The target was the DUF503 domain-containing protein from Calditrichota.

Target sequence: MKMTVGLLAIEIIIPQSGSLKDKRMVINHIKDRLQGKFNVSVAEVGYQEKWQRAQVAIAQVSADRNYVEKTLHKIFRLSDDEHQFEIITYEFEYI

Starting binder sequence: NEEQLNAKQAAKALPLLIFAKEKGISKEIVRMLIDEISKNPEISEEELKERAEEYSEYLKKLKQ

Predicted structure:
């Protein structure tokens, strides 16, 4: 059975973060929210040493491509509505 | 349950996808590696790297 892998990568700015600890709390909050609500894997993948910037990757695997697309777009909308950070750039990829 | 299995597969696929983008690995090889994870969700990271090298070398021979 052929599986679809979807990847959503976002780059964010966290304007109110004044330390790596502050950033970690924001990143952990969104990771916990997404992984608790959706069947996805989430990781910080860039700008680890920056206080106010991060790149976050979200992946989902399913045999149903439409399900993956709908889930990642819903995740994007929830993330875009998040008040703790702003999305600067984003990319969707399906394999 | 299918969703729990898919989550385990996603957790294994995510590092692979990050690595592939950093190294410029073709989508053809990434597709082949995802198929390996689908067949054997318990496949080790070391075995995936070995297969990635095999697939990359094979594709180079076909293109050259």
């Amino acid at each position: 059975m052929k599986m679809t892998v979807g990847l959503l990568a976002i780059e964010i700015i966290i304007p109110q973060s004044g330390s790596l600890k502050d950033k970690r709390m924001v990143i952990n909050h969104i990771k916990d929210r997404l992984q608790g609500k959706f069947n996805v894997s989430v990781a910080e993948v860039g700008y680890q040493e920056k206080w106010q910037r991060a790149q976050v990757a979200i992946a989902q695997v399913s045999a149903d491509r439409n399900y993956v697309e709908k889930t990642l777009h819903k995740i994007f909308r929830l993330s875009d509505d998040e008040h703790q950070f702003e999305i600067i750039t984003y990319e969707f990829e399906y394999i | 349950n299918e969703e729990q299995l898919n989550a385990k597969q996603a957790a294994k696929a995510l590092p692979l996808l990050i690595f592939a983008k950093e190294k410029g690995i073709s989508k053809e090889i990434v597709r082949m590696l995802i198929d390996e994870i689908s067949k054997n969700p318990e496949i080790s990271e070391e075995e995936l790297k070995e297969r990635a090298e095999e697939y990359s070398e094979y594709l180079k021979k076909l293109k050259q």

Every structure and binding outcome here was predicted by modelling, and none was measured.

## Design 1: Lys27

Methionine in place of the binder's Lys27 was predicted to be unfavorable relative to the starting sequence, the first baseline. On helix 2, the lysine had packed against the target's Glu93 and formed a salt bridge with it. Uncharged methionine cannot keep that bridge, a likely reason for the loss, although the variant could not be placed reliably on the target.

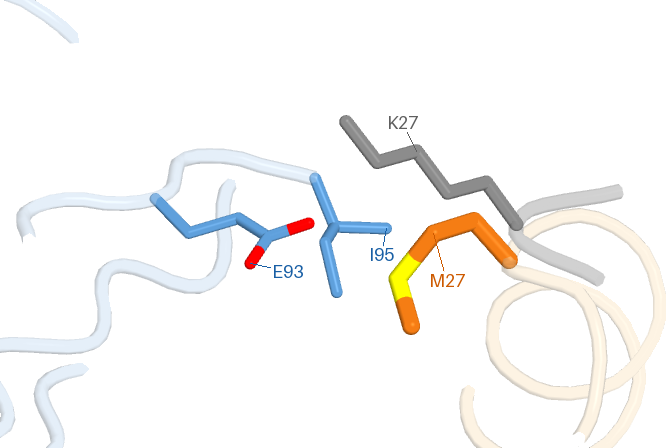
Methionine (orange, new) in place of Lys27 (gray, old), with target Glu93 and Ile95 (blue). Dashes in these pictures mark polar contacts in a single prediction; only those that persist from model to model count as bonds in the text.

## Design 2: Arg31

Asparagine in place of Arg31 made the binder inferior to the baseline in predicted binding. From helix 2, the arginine had lain against target Lys2 and Ile95 and hydrogen-bonded to the backbone of Met3 and Ile95. Asparagine was probably too short to do the same, though its contacts remained uncertain.

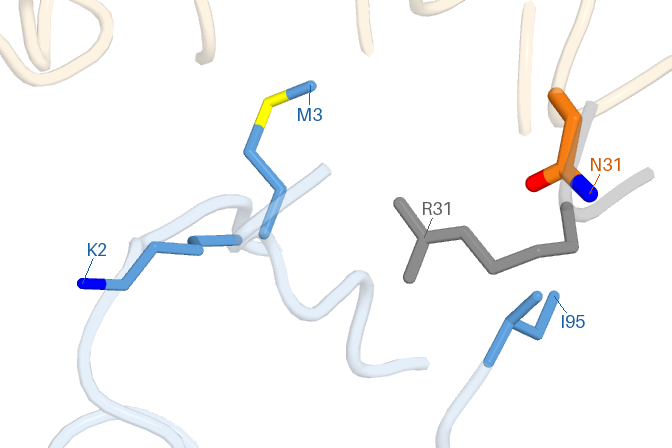
Asparagine in place of Arg31, with target Lys2, Met3 and Ile95.

## Design 3: Gln9 and Val30

Phenylalanine in place of Gln9, with leucine in place of Val30, looked like a wash in silico. Gln9, on helix 1, had rested on target Val61, and Val30, on helix 2, on target Ile95. Without a dependable pose, two harmless changes could not be told from two that cancelled. Neither was kept.

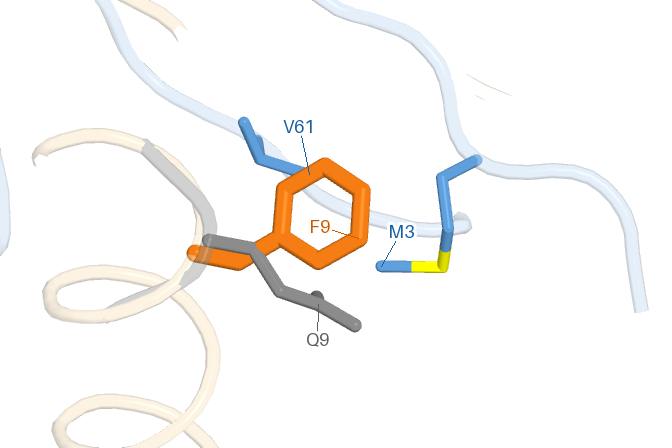
Phenylalanine in place of Gln9, with target Met3 and Val61.

## Design 4: Glu2 and Gln9

Tryptophan in place of Glu2 and glutamate in place of Gln9 lowered predicted affinity from the baseline. Glu2, at the start of helix 1, had made no lasting contact, whereas Gln9 had leaned on target Val61. A charge may have suited that nonpolar neighbor poorly, but the pose was uncertain and neither change was tested alone.

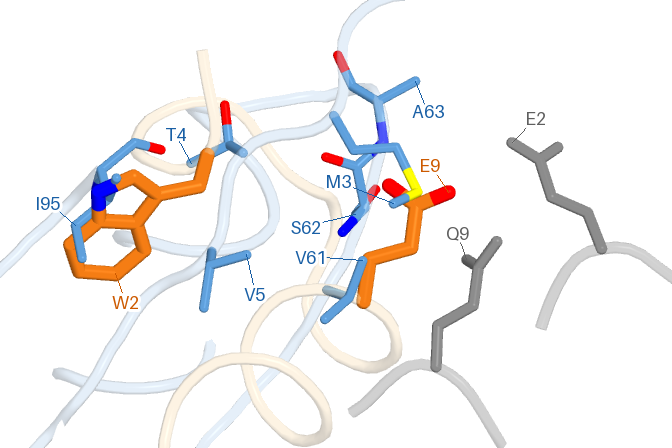
Tryptophan in place of Glu2 and glutamate in place of Gln9, laid onto the baseline pose, with target Met3, Thr4, Val5, Val61, Ser62, Ala63 and Ile95.

## Design 5: Arg31

With alanine in place of Arg31, the modelled grip on the target was looser than before. No trustworthy pose emerged, but a methyl group cannot supply arginine's hydrogen bonds to the target backbone. Together with the asparagine result, this suggested a need for a long hydrogen-bond donor.

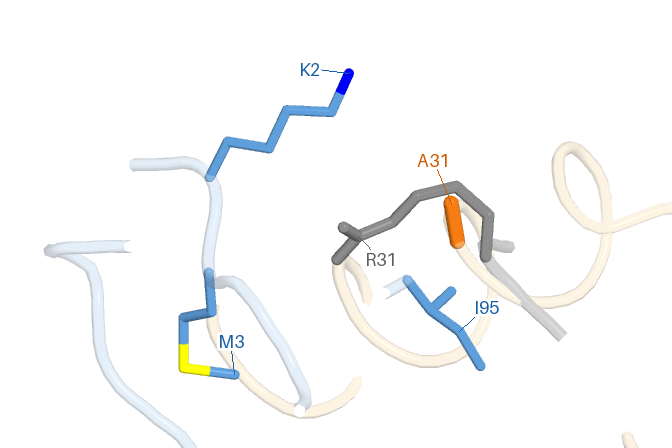
Alanine in place of Arg31, laid onto the baseline pose, with target Lys2, Met3 and Ile95.

## Design 6: Leu14

Glycine in place of Leu14 was computed to be unfavorable. From helix 1, the leucine had covered Ser41, Val42, Ala43, Ala57 and Ala59 on the target's strands. Such small residues leave room for a bulky nonpolar partner. Glycine presumably left that space empty and may have loosened the helix, though the bound arrangement was unresolved.

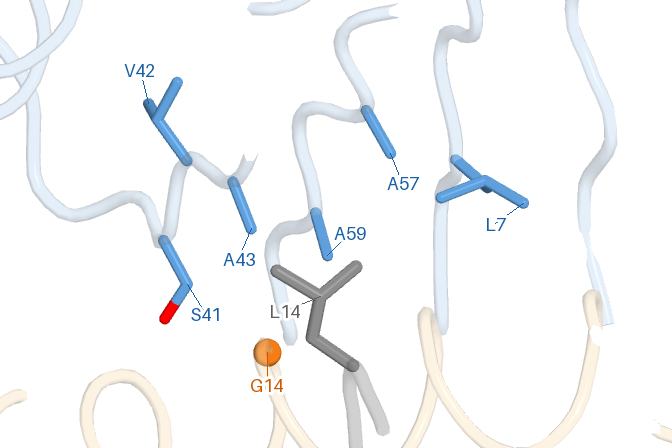
Glycine in place of Leu14, with target Leu7, Ser41, Val42, Ala43, Ala57 and Ala59.

## Design 7: Glu2

Leucine in place of Glu2 gave a binder predicted to be inferior to the baseline. The glutamate had no consistent partner on the target and the variant had no reliable pose, so contacts did not explain the result.

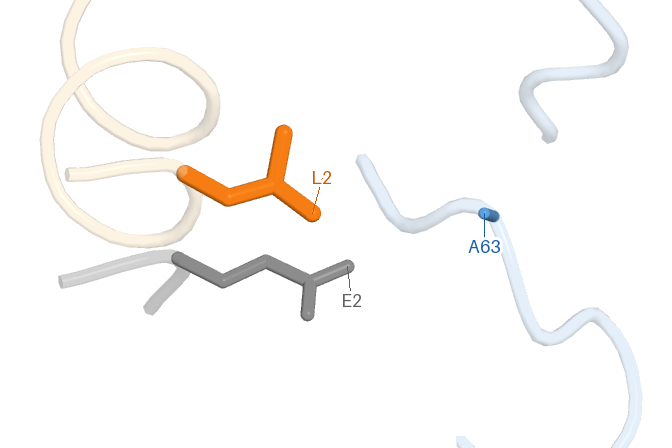
Leucine in place of Glu2, with target Ala63.

## Design 8: Ala10

Checked in silico, glycine in place of Ala10 looked like an upgrade, and it became the baseline. The alanine, on helix 1, had packed against target Gln60 and Val61. Glycine only grazed Ser41 and Val61, and the binder's Leu17 lost its contact with target Val5. These thinner contacts did not account for the gain, although removing the methyl group may have let the helix settle closer to the strands.

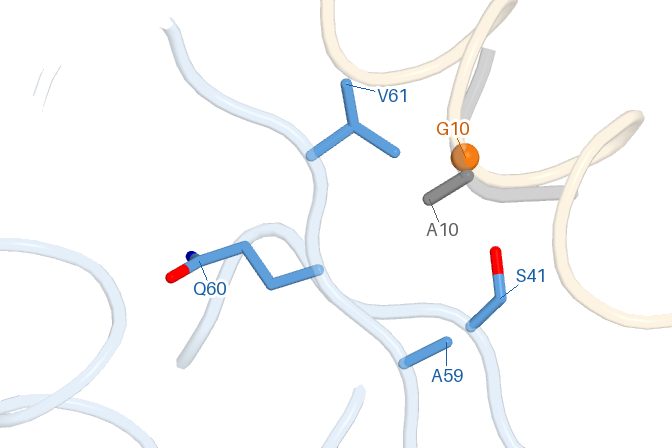
Glycine in place of Ala10, with target Ser41, Ala59, Gln60 and Val61.

## Design 9: Asn6 and Lys27

Glutamate in place of Asn6 and arginine in place of Lys27 raised predicted affinity, and both were carried forward. On helix 1, Asn6 had packed against target Val61. The longer glutamate kept that contact and also reached Ser62, forming a hydrogen bond. Arginine traded lysine's salt bridge with target Glu93 for a hydrogen bond to the Tyr94 backbone and packing against Ile95. Either change, or both, could have supplied the gain.

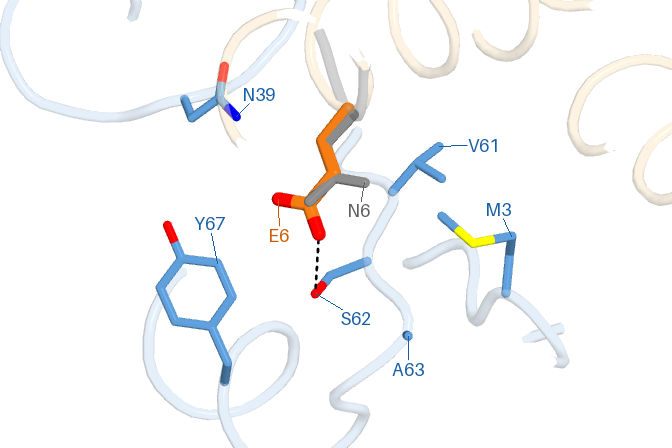
Glutamate in place of Asn6, with target Met3, Asn39, Val61, Ser62, Ala63 and Tyr67.

## Design 10: Ala7 and Arg31

With serine in place of Ala7 and leucine in place of Arg31, the predicted grip was far looser than before. Ala7, on helix 1, had only brushed target Asn39 and Ser41. Arg31 had held the target backbone at Met3 and Ile95 despite the nearby positive charge of Lys2. Leucine cannot form those hydrogen bonds, which fitted the earlier losses here, but the pose was doubtful and serine may have contributed.

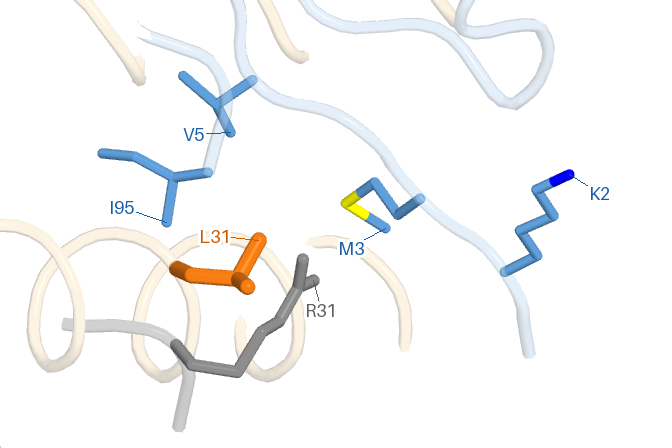
Leucine in place of Arg31, with target Lys2, Met3, Val5 and Ile95.

## Design 11: Ala7 and Glu53

Lysine in place of both Ala7 and Glu53 was predicted to be unfavorable. Lys7 skimmed target Asn39 and Ser41 much as alanine had, and position 53, on helix 3, had no stable target contact before or after. The contacts offered no explanation.

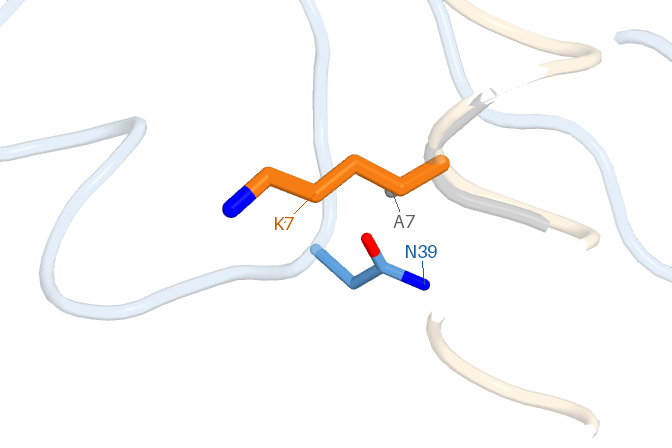
Lysine in place of Ala7, with target Asn39.

## Design 12: Ala7

Lysine in place of Ala7, on its own, left the binder inferior to the baseline in modelled binding. This time the lysine packed against target Asn39, so more contact did not mean a better design. A long, charged side chain perhaps fitted poorly here, and the loss did not require the change at position 53.

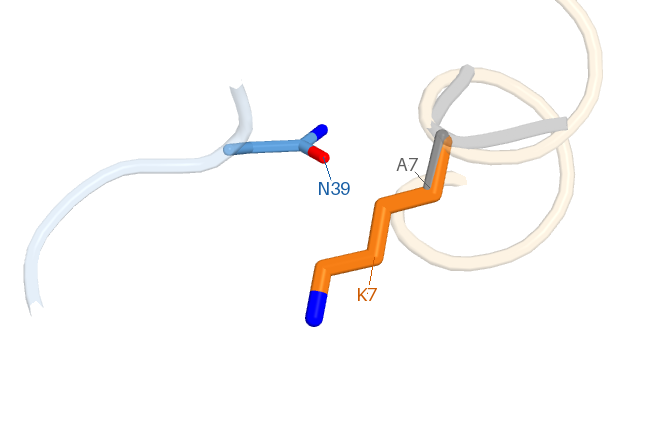
Lysine in place of Ala7, shown with target Asn39.

## Design 13: Glu2 and Gln9

Glutamine in place of Glu2, with methionine in place of Gln9, looked like an upgrade in silico, and the pair entered the baseline. Gln2 lightly touched target Met1, Met3 and Ala63, where glutamate had made no lasting contact. Met9 lay against target Met3 and Val61, as Gln9 had by then, but plausibly matched their nonpolar character better. Elsewhere, binder Glu6 gained a hydrogen bond to the backbone of target Ala63, while binder Arg27 lost its bond to Tyr94. The credit could not be divided between the changes.

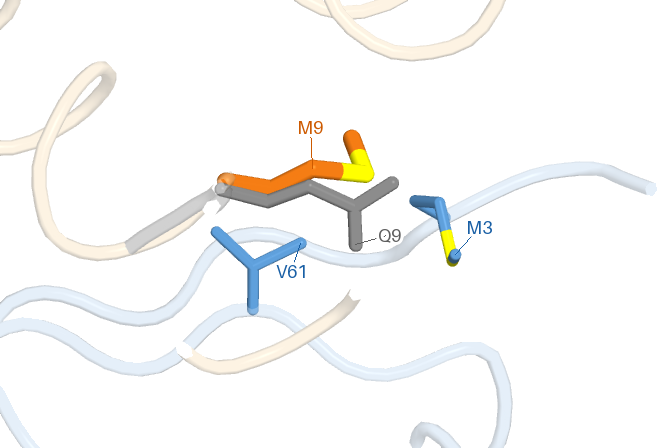
Methionine in place of Gln9, with target Met3 and Val61.

## Design 14: Glu3 and Glu6

Arginine in place of Glu3 and histidine in place of Glu6 sharply lowered predicted affinity. Histidine packed against target Met3 and Ser62 but lacked glutamate's contact with Val61 and its hydrogen bonds to Ser62 and Ala63. On the same helix, position 3 went from grazing target Asn39 to bonding with it through the binder's backbone, and Arg27 on helix 2 regained its bond to target Tyr94. Losing Glu6 seemed the likelier cause, though it was not isolated.

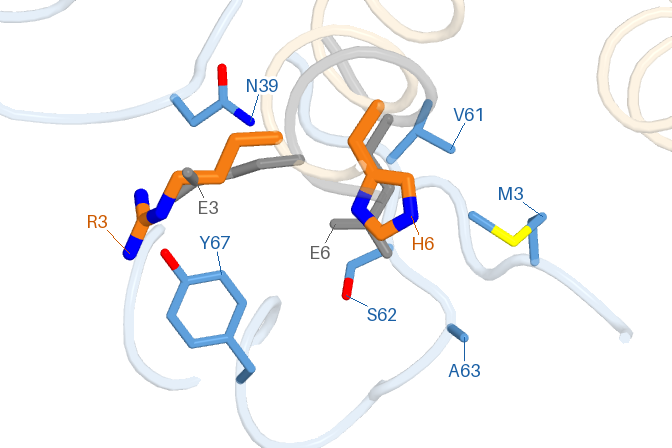
Histidine in place of Glu6 and arginine in place of Glu3, with target Met3, Asn39, Val61, Ser62, Ala63 and Tyr67.

## Design 15: Met9

With leucine in place of Met9, the computed grip was looser than before. Both side chains rested on target Met3 and Val61, so the partners alone did not explain the difference. Unbranched, flexible methionine may have followed that surface more closely.

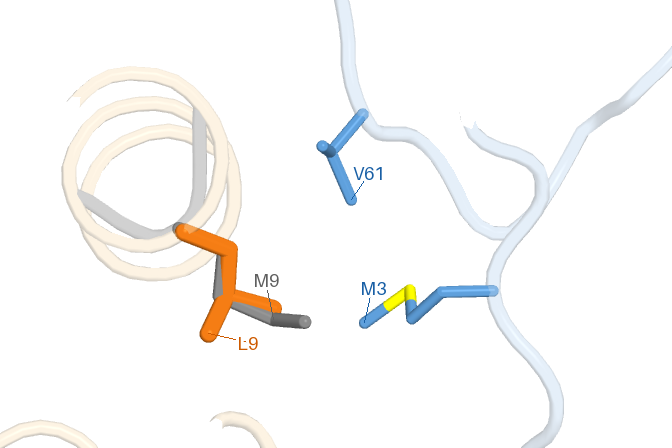
Leucine in place of Met9, with target Met3 and Val61.

## Design 16: Lys21

Asparagine in place of Lys21 was predicted to be favorable and was kept. In the baseline, this helix 1 lysine had formed a salt bridge with target Glu91, whereas asparagine found no regular partner. Exposed salt bridges often contribute little, but the contacts did not show why removing this one helped.

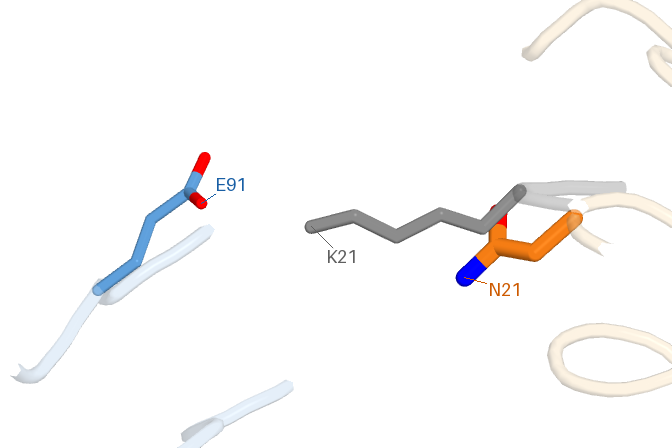
Asparagine in place of Lys21, with target Glu91.

## What the predictions favored

Design 16 was the best overall, with predicted binding far better than that of the start and a confidently modelled interface. It carried six changes: Gln2, Glu6, Met9, Gly10, Asn21 and Arg27.

Final binder sequence: NQEQLEAKMGAKALPLLIFANEKGISREIVRMLIDEISKNPEISEEELKERAEEYSEYLKKLKQ

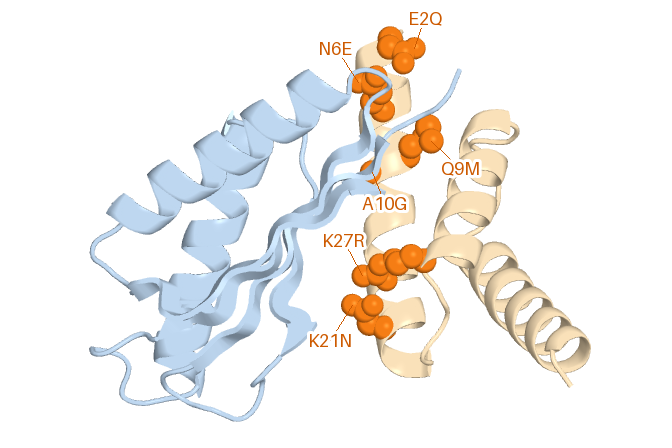
The final complex, with the target pale blue, the binder pale orange and the side chains that differ from the start as orange spheres.

The predictions favored nonpolar side chains over the target's strands, with bulky Leu14 covering Ser41, Val42, Ala43 and Ala59, and flexible Met9 lying across Val61 and the loop residue Met3. The binder's Ile18 and Ile34, never varied, met target Val45 and Val5 respectively. Small residues were preferred nearby: alanine over lysine at position 7, and glycine over alanine at 10. In the final model, the backbones of binder Gly10 and Ala11 hydrogen-bonded to target Ser41.

Around this core, the predictions favored long polar side chains. Binder Glu6 accepted hydrogen bonds from target Ser62 and the Ala63 backbone, Arg31 donated them to the target backbone at Met3 and Ile95, and Arg27 ended with a salt bridge to target Glu93. The salt bridge from position 21 was dispensable.

The predictions argued against shortening Arg31, removing the positive charge at 27, stripping the side chain from Leu14, or placing leucine at 2 or 9. Replacing Glu6 with histidine also looked risky, though that rested on a paired change.